# Designing a minibinder against a Bacillota recombinase

The target is a resolvase/invertase-type recombinase catalytic domain-containing protein from Bacillota.

Target sequence: MAKTKILVLVKANPSPFAKEVLQYQEKLIRENIDLSKVTLCGTYRFIGKELNFNSFKESCIIQKIRARSIDQIMIISKNIISSDISVCNDFEYFCNHYGVDLIELSSLFQVMNEIIRILR

Starting binder: MTEEERFKKIEKKAVKNAEKVLKKHLPELKEAAKTGDPDDLFDALYEVFVIYDEEGFAEFFDNANLKDVVKFMKTAKKFLKKEMKKEKQ

Computed backbone of the complex, before any changes:
């Protein structure tokens, strides 16, 4: 039985601790996968405020999506794609066109958004 | 002592000290929340609990699974709601 091919995407803002933050986000995502059922095709670590859609065209991520070489992209939150929801939806539509599901860790995402609303 | 019992002690210590640490770092957390991006808040909370670790939170996060982290963050939410209510009075 062929394993589901996944790609992990993590992002942190620039800081002296950005690498540690990325490692922790990756740990949380990995705890949500069953390695007996999935093949981890790669982990892409990004340091920046948001991903640039033009950078995706030049990136290995876009090439893997177009090649139909992965089944899922796992992320903490769609916000790492863009703060503009229409851009996030366009990216998800692009992924789905090539048979790639964009998977969020929804329970953690929900709690973080609840905290943001409290602090704003 | 079993691993489960050891983790419960680590978790209890983290919860006990969380309100104090969240209150201390409230300005940094409010700043991180301004963008509305949950990744910015994750970065700030990691910095507060793991990097600055004055109370042993790193041990909790090293041993916690995702369910444990979500539970802890729900508790942190309650403490932060309490602190924000105090500021408005």

All structures and changes in binding described here are computed predictions, with no measurement to confirm them.

## E47L/F61H

Before I order E47L/F61H, does it hurt predicted binding?

Result: Yes, predicted binding suffers against the starting design, our initial baseline. Binder E47 originally touches target F17, while binder F61 lies against target Y24 and makes a backbone hydrogen bond to target K27. The variant cannot be placed reliably, so lost aromatic packing is only a possible cause.

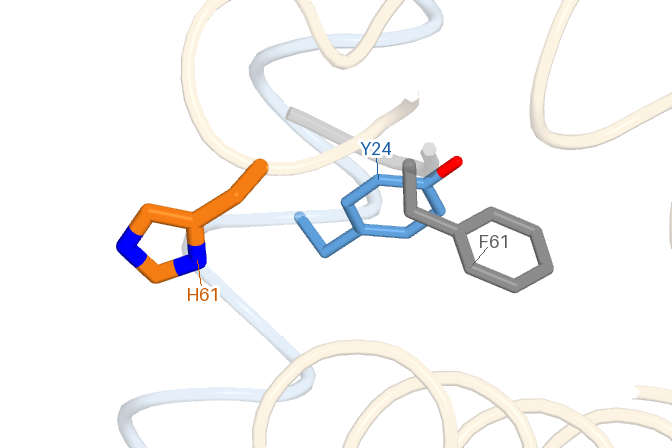
F61H near target Y24, overlaid on the baseline pose, with the old side chain gray, the new one orange and the target blue. Here and below, any dashes link polar atoms that lie close in one sampled model; the text goes by what most predictions agree on, which may be fewer bonds.

## A33L/F42V/E47D

Good or bad for binding: A33L/F42V/E47D?

Result: Bad, by prediction. In the baseline, binder A33 meets target I116 and L119, binder F42 meets target L108 and M112, and binder E47 meets target F17. Leucine may crowd its site and valine underfill its own, but no dependable model of the complex emerges.

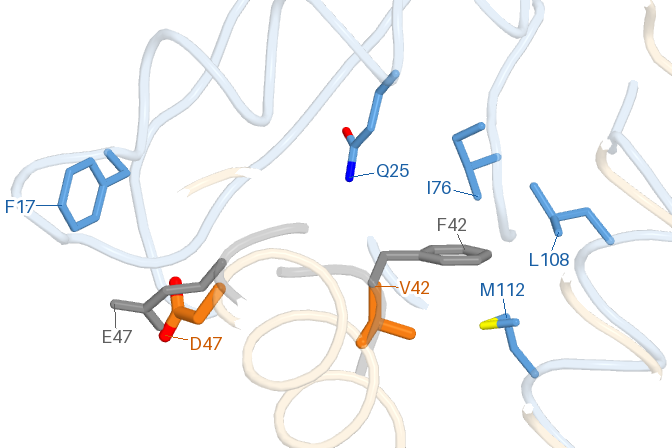
F42V/E47D on the baseline pose, with target F17, L108 and M112.

## E55D/D68Q

I'm tempted to drop E55D/D68Q. Would I miss a better binder?

Result: No, it is predicted to bind about the same. Neither binder position keeps contact with the target before or after substitution, which probably explains the tolerance. The baseline stays.

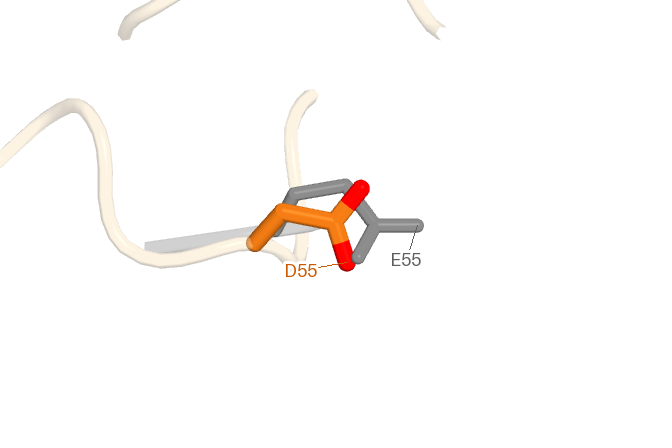
E55D, with no target residue near enough to draw.

## V70S/K81V

Does V70S/K81V hurt binding to the target?

Result: Yes, modelled binding weakens. On the baseline's fourth helix, V70 rests against target S107 and L108, and binder K81 against target I118. The variant's placement is uncertain, but serine offers less nonpolar surface, and valine lacks lysine's reach.

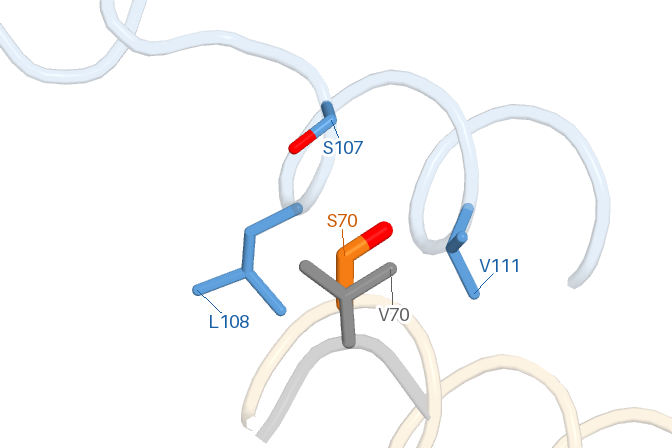
V70S beside target S107, L108 and V111.

## L29V/K34E/A64L

Is L29V/K34E/A64L good or bad for binding?

Result: Bad, the prediction says. Binder L29 only grazes target L119, as binder K34 does target R120 and binder A64 does target K27 and E31. These marginal contacts do not explain the decline, and the variant has no trustworthy pose.

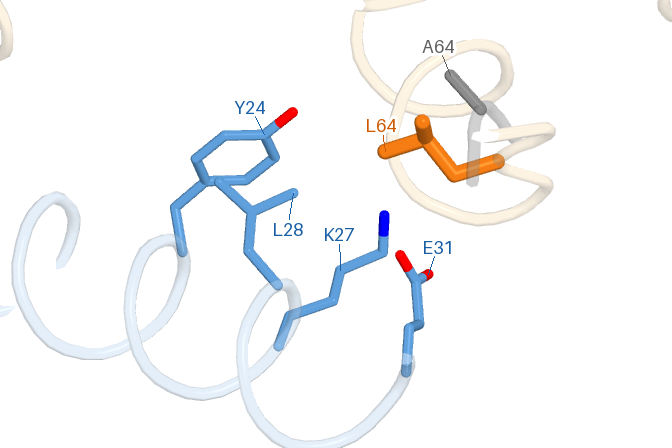
A64L on the baseline pose, near target Y24, K27, L28 and E31.

## L66V/M73F/K81W/M84I

Would dropping L66V/M73F/K81W/M84I mean missing a better binder?

Result: No, drop it; predicted binding declines. The original residues line the binder's fourth helix and together touch target N32, L108, M112, I118 and L119. All the replacements are hydrophobic, so shape may be the problem, though the variant cannot be positioned with confidence.

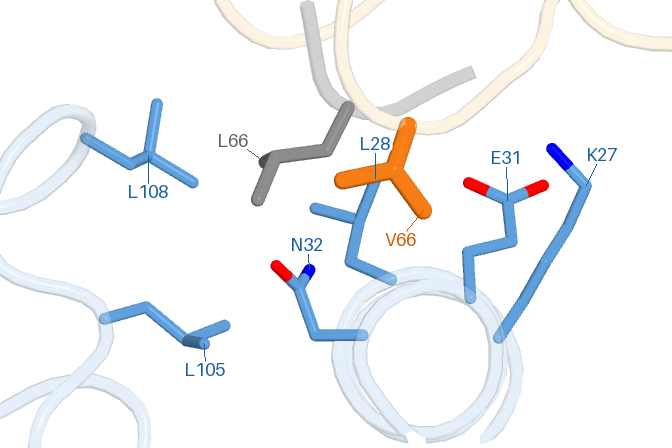
L66V on the baseline pose, among target L28, N32, L105 and L108.

## D39N/E47F

Before D39N/E47F goes on the order sheet, does it hurt binding?

Result: No, it is predicted to help greatly, and it becomes the baseline. Binder D39 touches target K11, whereas the new asparagine meets target N13 and F109 and hydrogen-bonds to the backbone of target N79. Binder position 47 still faces target F17, now with a ring that plausibly suits it better than a charge.

Elsewhere, binder K30 gains contact with target L119, binder L66 reaches target I76, and binder D37 hydrogen-bonds to target N13. Neither substitution can take the credit alone.

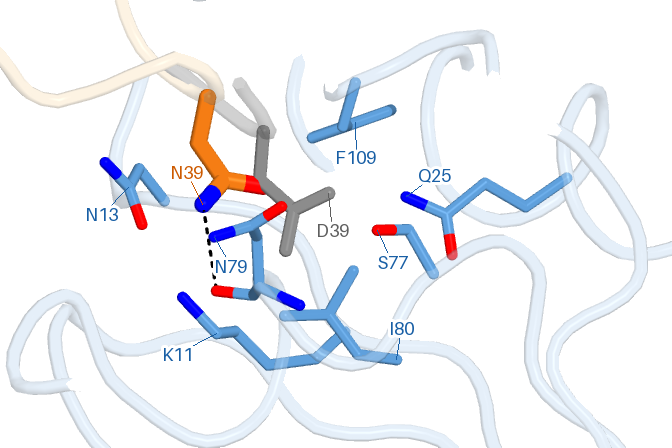
D39N among target K11, N13, N79 and F109.

## L45N/Y46I

Good or bad for binding: L45N/Y46I?

Result: Very bad, as computed. In the baseline, binder L45 covers target M112 and binder Y46 leans on target Y24. No reliable pose emerges, but a polar amide beside methionine and the loss of an aromatic partner could both be costly.

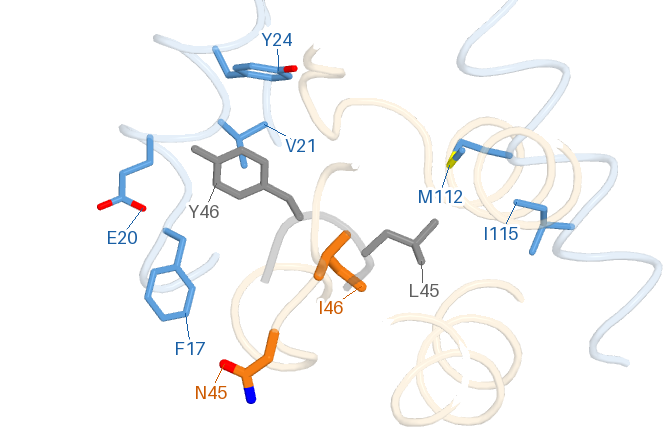
L45N/Y46I on the baseline pose, with target V21, Y24, M112 and I115.

## L45H/D62L

If I leave out L45H/D62L, do I miss a better binder?

Result: No, expected binding falls sharply. The baseline has binder L45 against target M112 and a backbone hydrogen bond from binder D62 to target K27; the variant's contacts are unresolved. Both polar replacements of L45 accompany large losses, suggesting a need for a nonpolar side chain, although neither is tested alone.

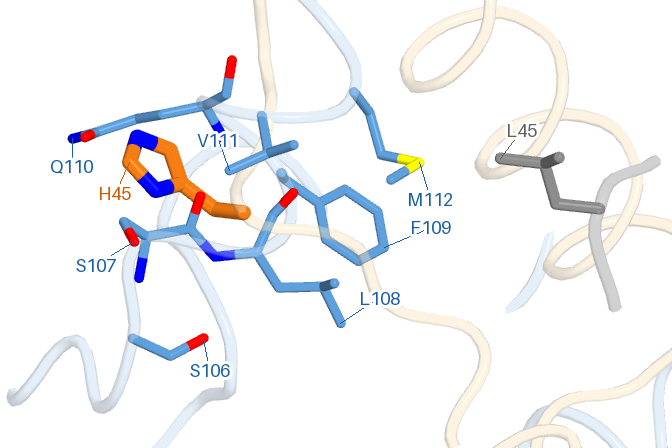
L45H on the baseline pose, near target L108, V111 and M112.

## D43H/Y46K/F61I/L66Y

Will D43H/Y46K/F61I/L66Y hurt binding?

Result: Yes, predicted binding suffers badly. The binder shifts, and its positions 46 and 61 both leave target Y24. Binder H43 hydrogen-bonds to the backbone of target E31, and binder Y66 to that of target E104, L105 and L108. These bonds apparently cannot offset the lost aromatic packing and binder D37's broken links to target N13 and K49.

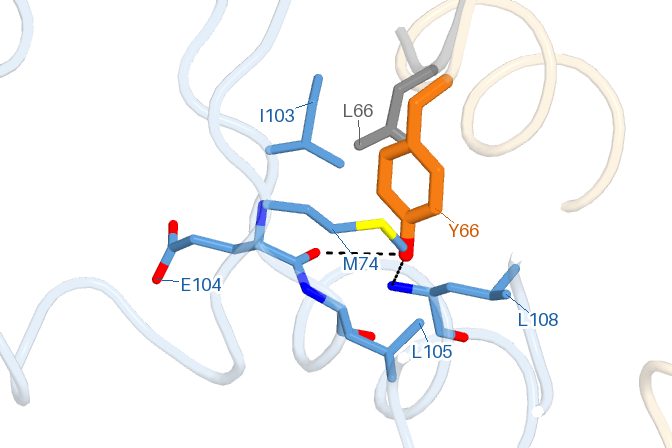
L66Y near target I103, E104, L105 and L108, with the old binder overlaid on the new pose.

## L41V/N65I/M84Q

Is L41V/N65I/M84Q good or bad for binding?

Result: Good, by prediction, and it becomes the baseline. Binder V41 keeps leucine's contacts with target M112, I115 and I116. Binder I65 sits more firmly against target E31, and binder Q84 trades methionine's packing for a hydrogen bond to the backbone of target L119. Binder L66 also gains a backbone hydrogen bond to target E31, and binder L80 reaches target I115, so a subtle resettling may contribute.

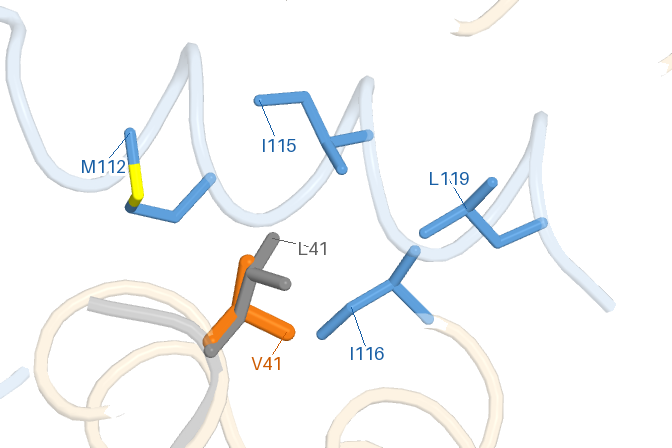
L41V beside target M112, I115, I116 and L119.

## D43I/I51Y/K77Y/Q84W

I'm tempted to drop D43I/I51Y/K77Y/Q84W. Would I lose a better binder?

Result: No, computed binding declines. Binder I43 finds target N13, S15 and V21, and binder Y51 stays on target F17. However, binder Y77 gives up the salt bridge to target E114, binder W84 loses glutamine's hydrogen bond, and binder D37 and D40 lose their salt bridges to target K49. Extra bulk seems a poor exchange for these polar links.

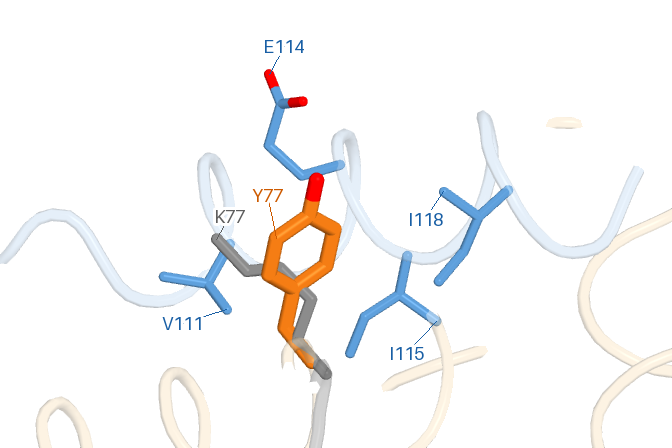
K77Y beside target V111, E114, I115 and I118.

## D62E/I65N/Q84M

Before I order D62E/I65N/Q84M, does it hurt binding?

Result: No, it is predicted to be essentially neutral, and the baseline stays. Binder E62 keeps the backbone hydrogen bond to target K27, binder N65 loosens from target E31, and binder M84 again rests on target I118 and L119. Undoing these last two substitutions costs little, hinting that L41V drives the earlier gain, though D62E clouds the comparison.

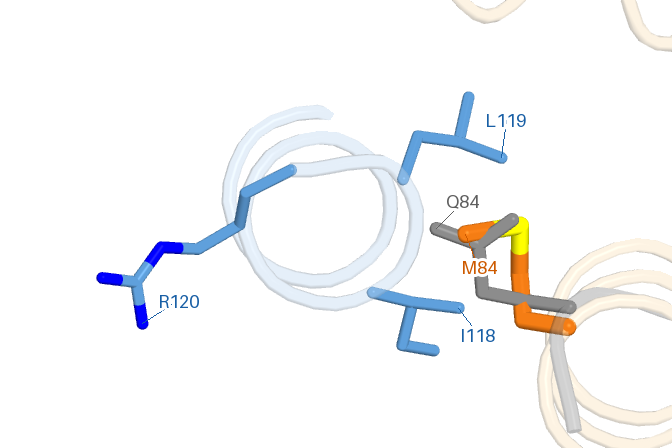
Q84M beside target I118, L119 and R120.

## K9E/P38S/F57I/I65N

Good or bad for binding: K9E/P38S/F57I/I65N?

Result: Good, as modelled, and it becomes the baseline. Binder S38 keeps target F109 and M112 but gives up proline's contacts with target N79, N113 and I116. Binder N65 only brushes target L28 and E31, and binder positions 9 and 57 make no lasting contact in either form. The contacts do not explain this gain.

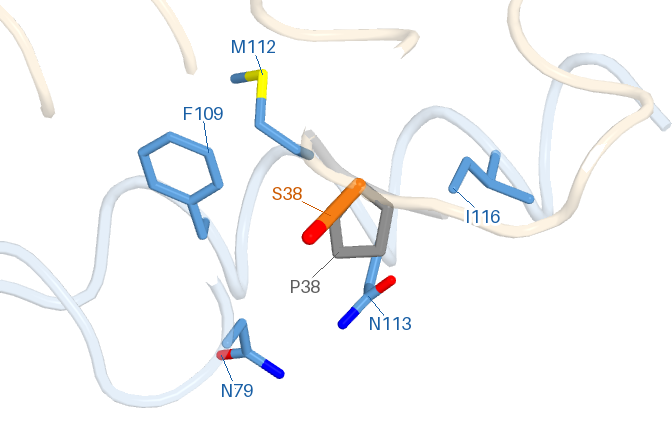
P38S among target N79, F109, M112, N113 and I116.

## K30Y/K77W

Would cutting K30Y/K77W from the panel mean missing a better binder?

Result: No, predicted binding drops steeply. In the baseline, binder K30 touches target L119, while binder K77 lies along target I115 and I118 and pairs with target E114. Tryptophan cannot form that salt bridge, a plausible cost shared with K77Y, though this variant's pose is uncertain.

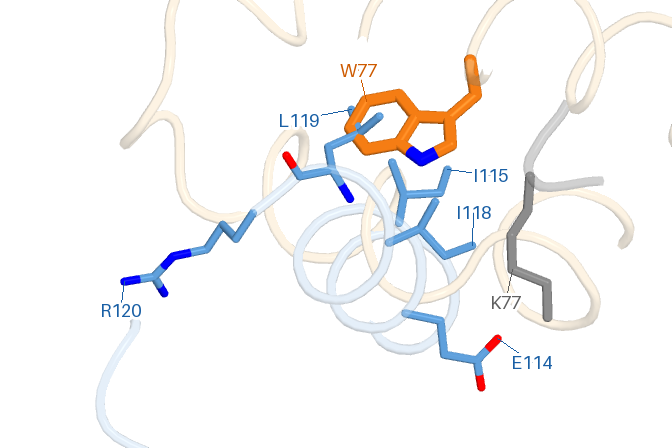
K77W on the baseline pose, near target E114, I115 and I118.

## F42I/D62E/N65Y

Does F42I/D62E/N65Y hurt binding?

Result: Yes, severely, according to the prediction. Binder F42 spans target V21, L108, F109 and M112, of which isoleucine retains only M112. Binder positions 62 and 65 remain peripheral, and D62E has already appeared in a neutral variant, so the missing ring is the likeliest cause.

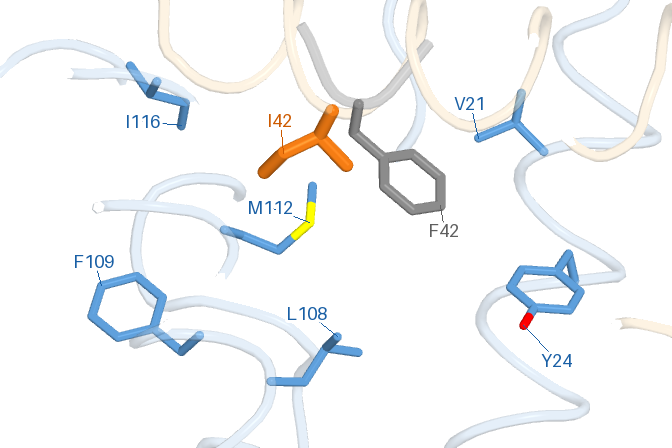
F42I among target V21, L108, F109 and M112.

## S38L/Y46W/V70S

Is S38L/Y46W/V70S good or bad for binding?

Result: Very bad, by prediction. Binder L38 adds contact with target N79 and I116, and binder W46 with target F17 and E20. Yet binder S70 loosens from target L108, binder V41 leaves target I115, and binder D37 loses target N13 and K49. The larger side chains may disturb their neighbors, or serine may be at fault, since both V70S variants fare worse.

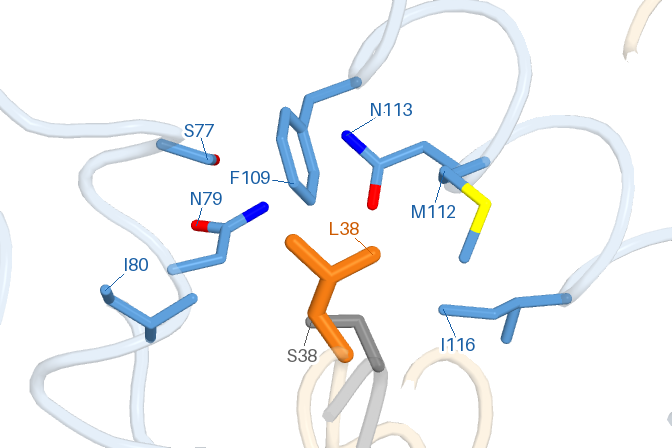
S38L among target N79, F109, M112 and I116.

## F47L/K81R

If I drop F47L/K81R, do I miss a better binder?

Result: No, it is expected to bind about the same, and the baseline stays. Binder L47 still meets target F17, and binder R81 still meets target I118. Position 47 therefore seems not to need a ring, which makes F61H the likelier culprit in E47L/F61H.

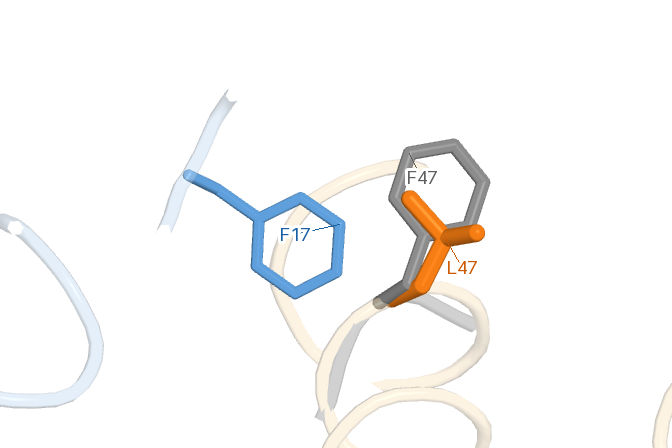
F47L beside target F17.

## G36Y/F61Y

Before I put G36Y/F61Y on the order sheet, does it hurt binding?

Result: Yes, modelled binding suffers greatly. Binder G36 lies in a loop skimming target S83, N113, I116 and R120, while binder F61 holds target Y24 through packing and a backbone hydrogen bond. Tyrosine could strain the loop or bring an unwelcome hydroxyl to position 61, but there is no reliable pose to decide.

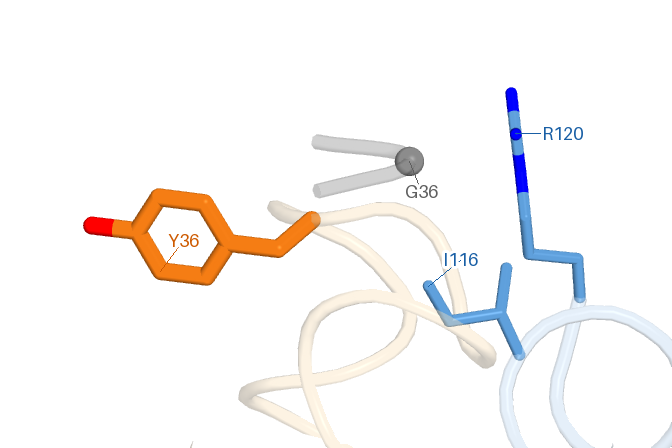
G36Y on the baseline pose, near target I116 and R120.

## Which design comes out best?

The best design carries K9E/P38S/D39N/L41V/E47F/F57I/M84Q, with position 65 back at asparagine. It is predicted to bind far better than the start, and its interface is modelled with confidence.

Final binder: MTEEERFKEIEKKAVKNAEKVLKKHLPELKEAAKTGDSNDVFDALYFVFVIYDEEGIAEFFDNANLKDVVKFMKTAKKFLKKEQKKEKQ

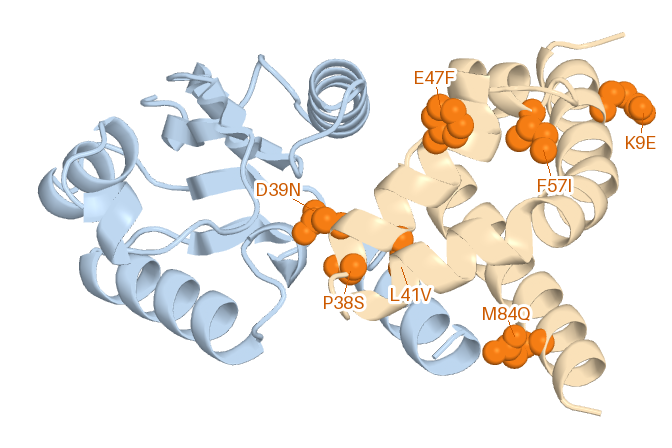
The final complex, with the target pale blue, the binder pale orange and side chains that differ from the start as orange spheres.

## What does this target want from a binder?

The predictions favor a closely fitted hydrophobic center, although grouped substitutions make each preference an inference. Aromatic F42 and nonpolar L45, V70 and M73 on the binder cover the patch around target L108 and M112, while compact binder V41 meets target I115 and I116. Binder Y46 and F61 supply rings for target Y24, and either phenylalanine or leucine at binder position 47 suits target F17.

Around that center, they favor specific polar partners: binder N39 by target N13 and the backbone of target I80, acidic binder D37 and D40 for target N13 and K49, and positively charged binder K77 for target E114.

They disfavor polar residues at binder positions 45 and 70, nonaromatic replacements at 42, 46 and 61, and rings in place of binder G36 or K77. Added bulk is best avoided wherever it comes at the expense of existing salt bridges and hydrogen bonds.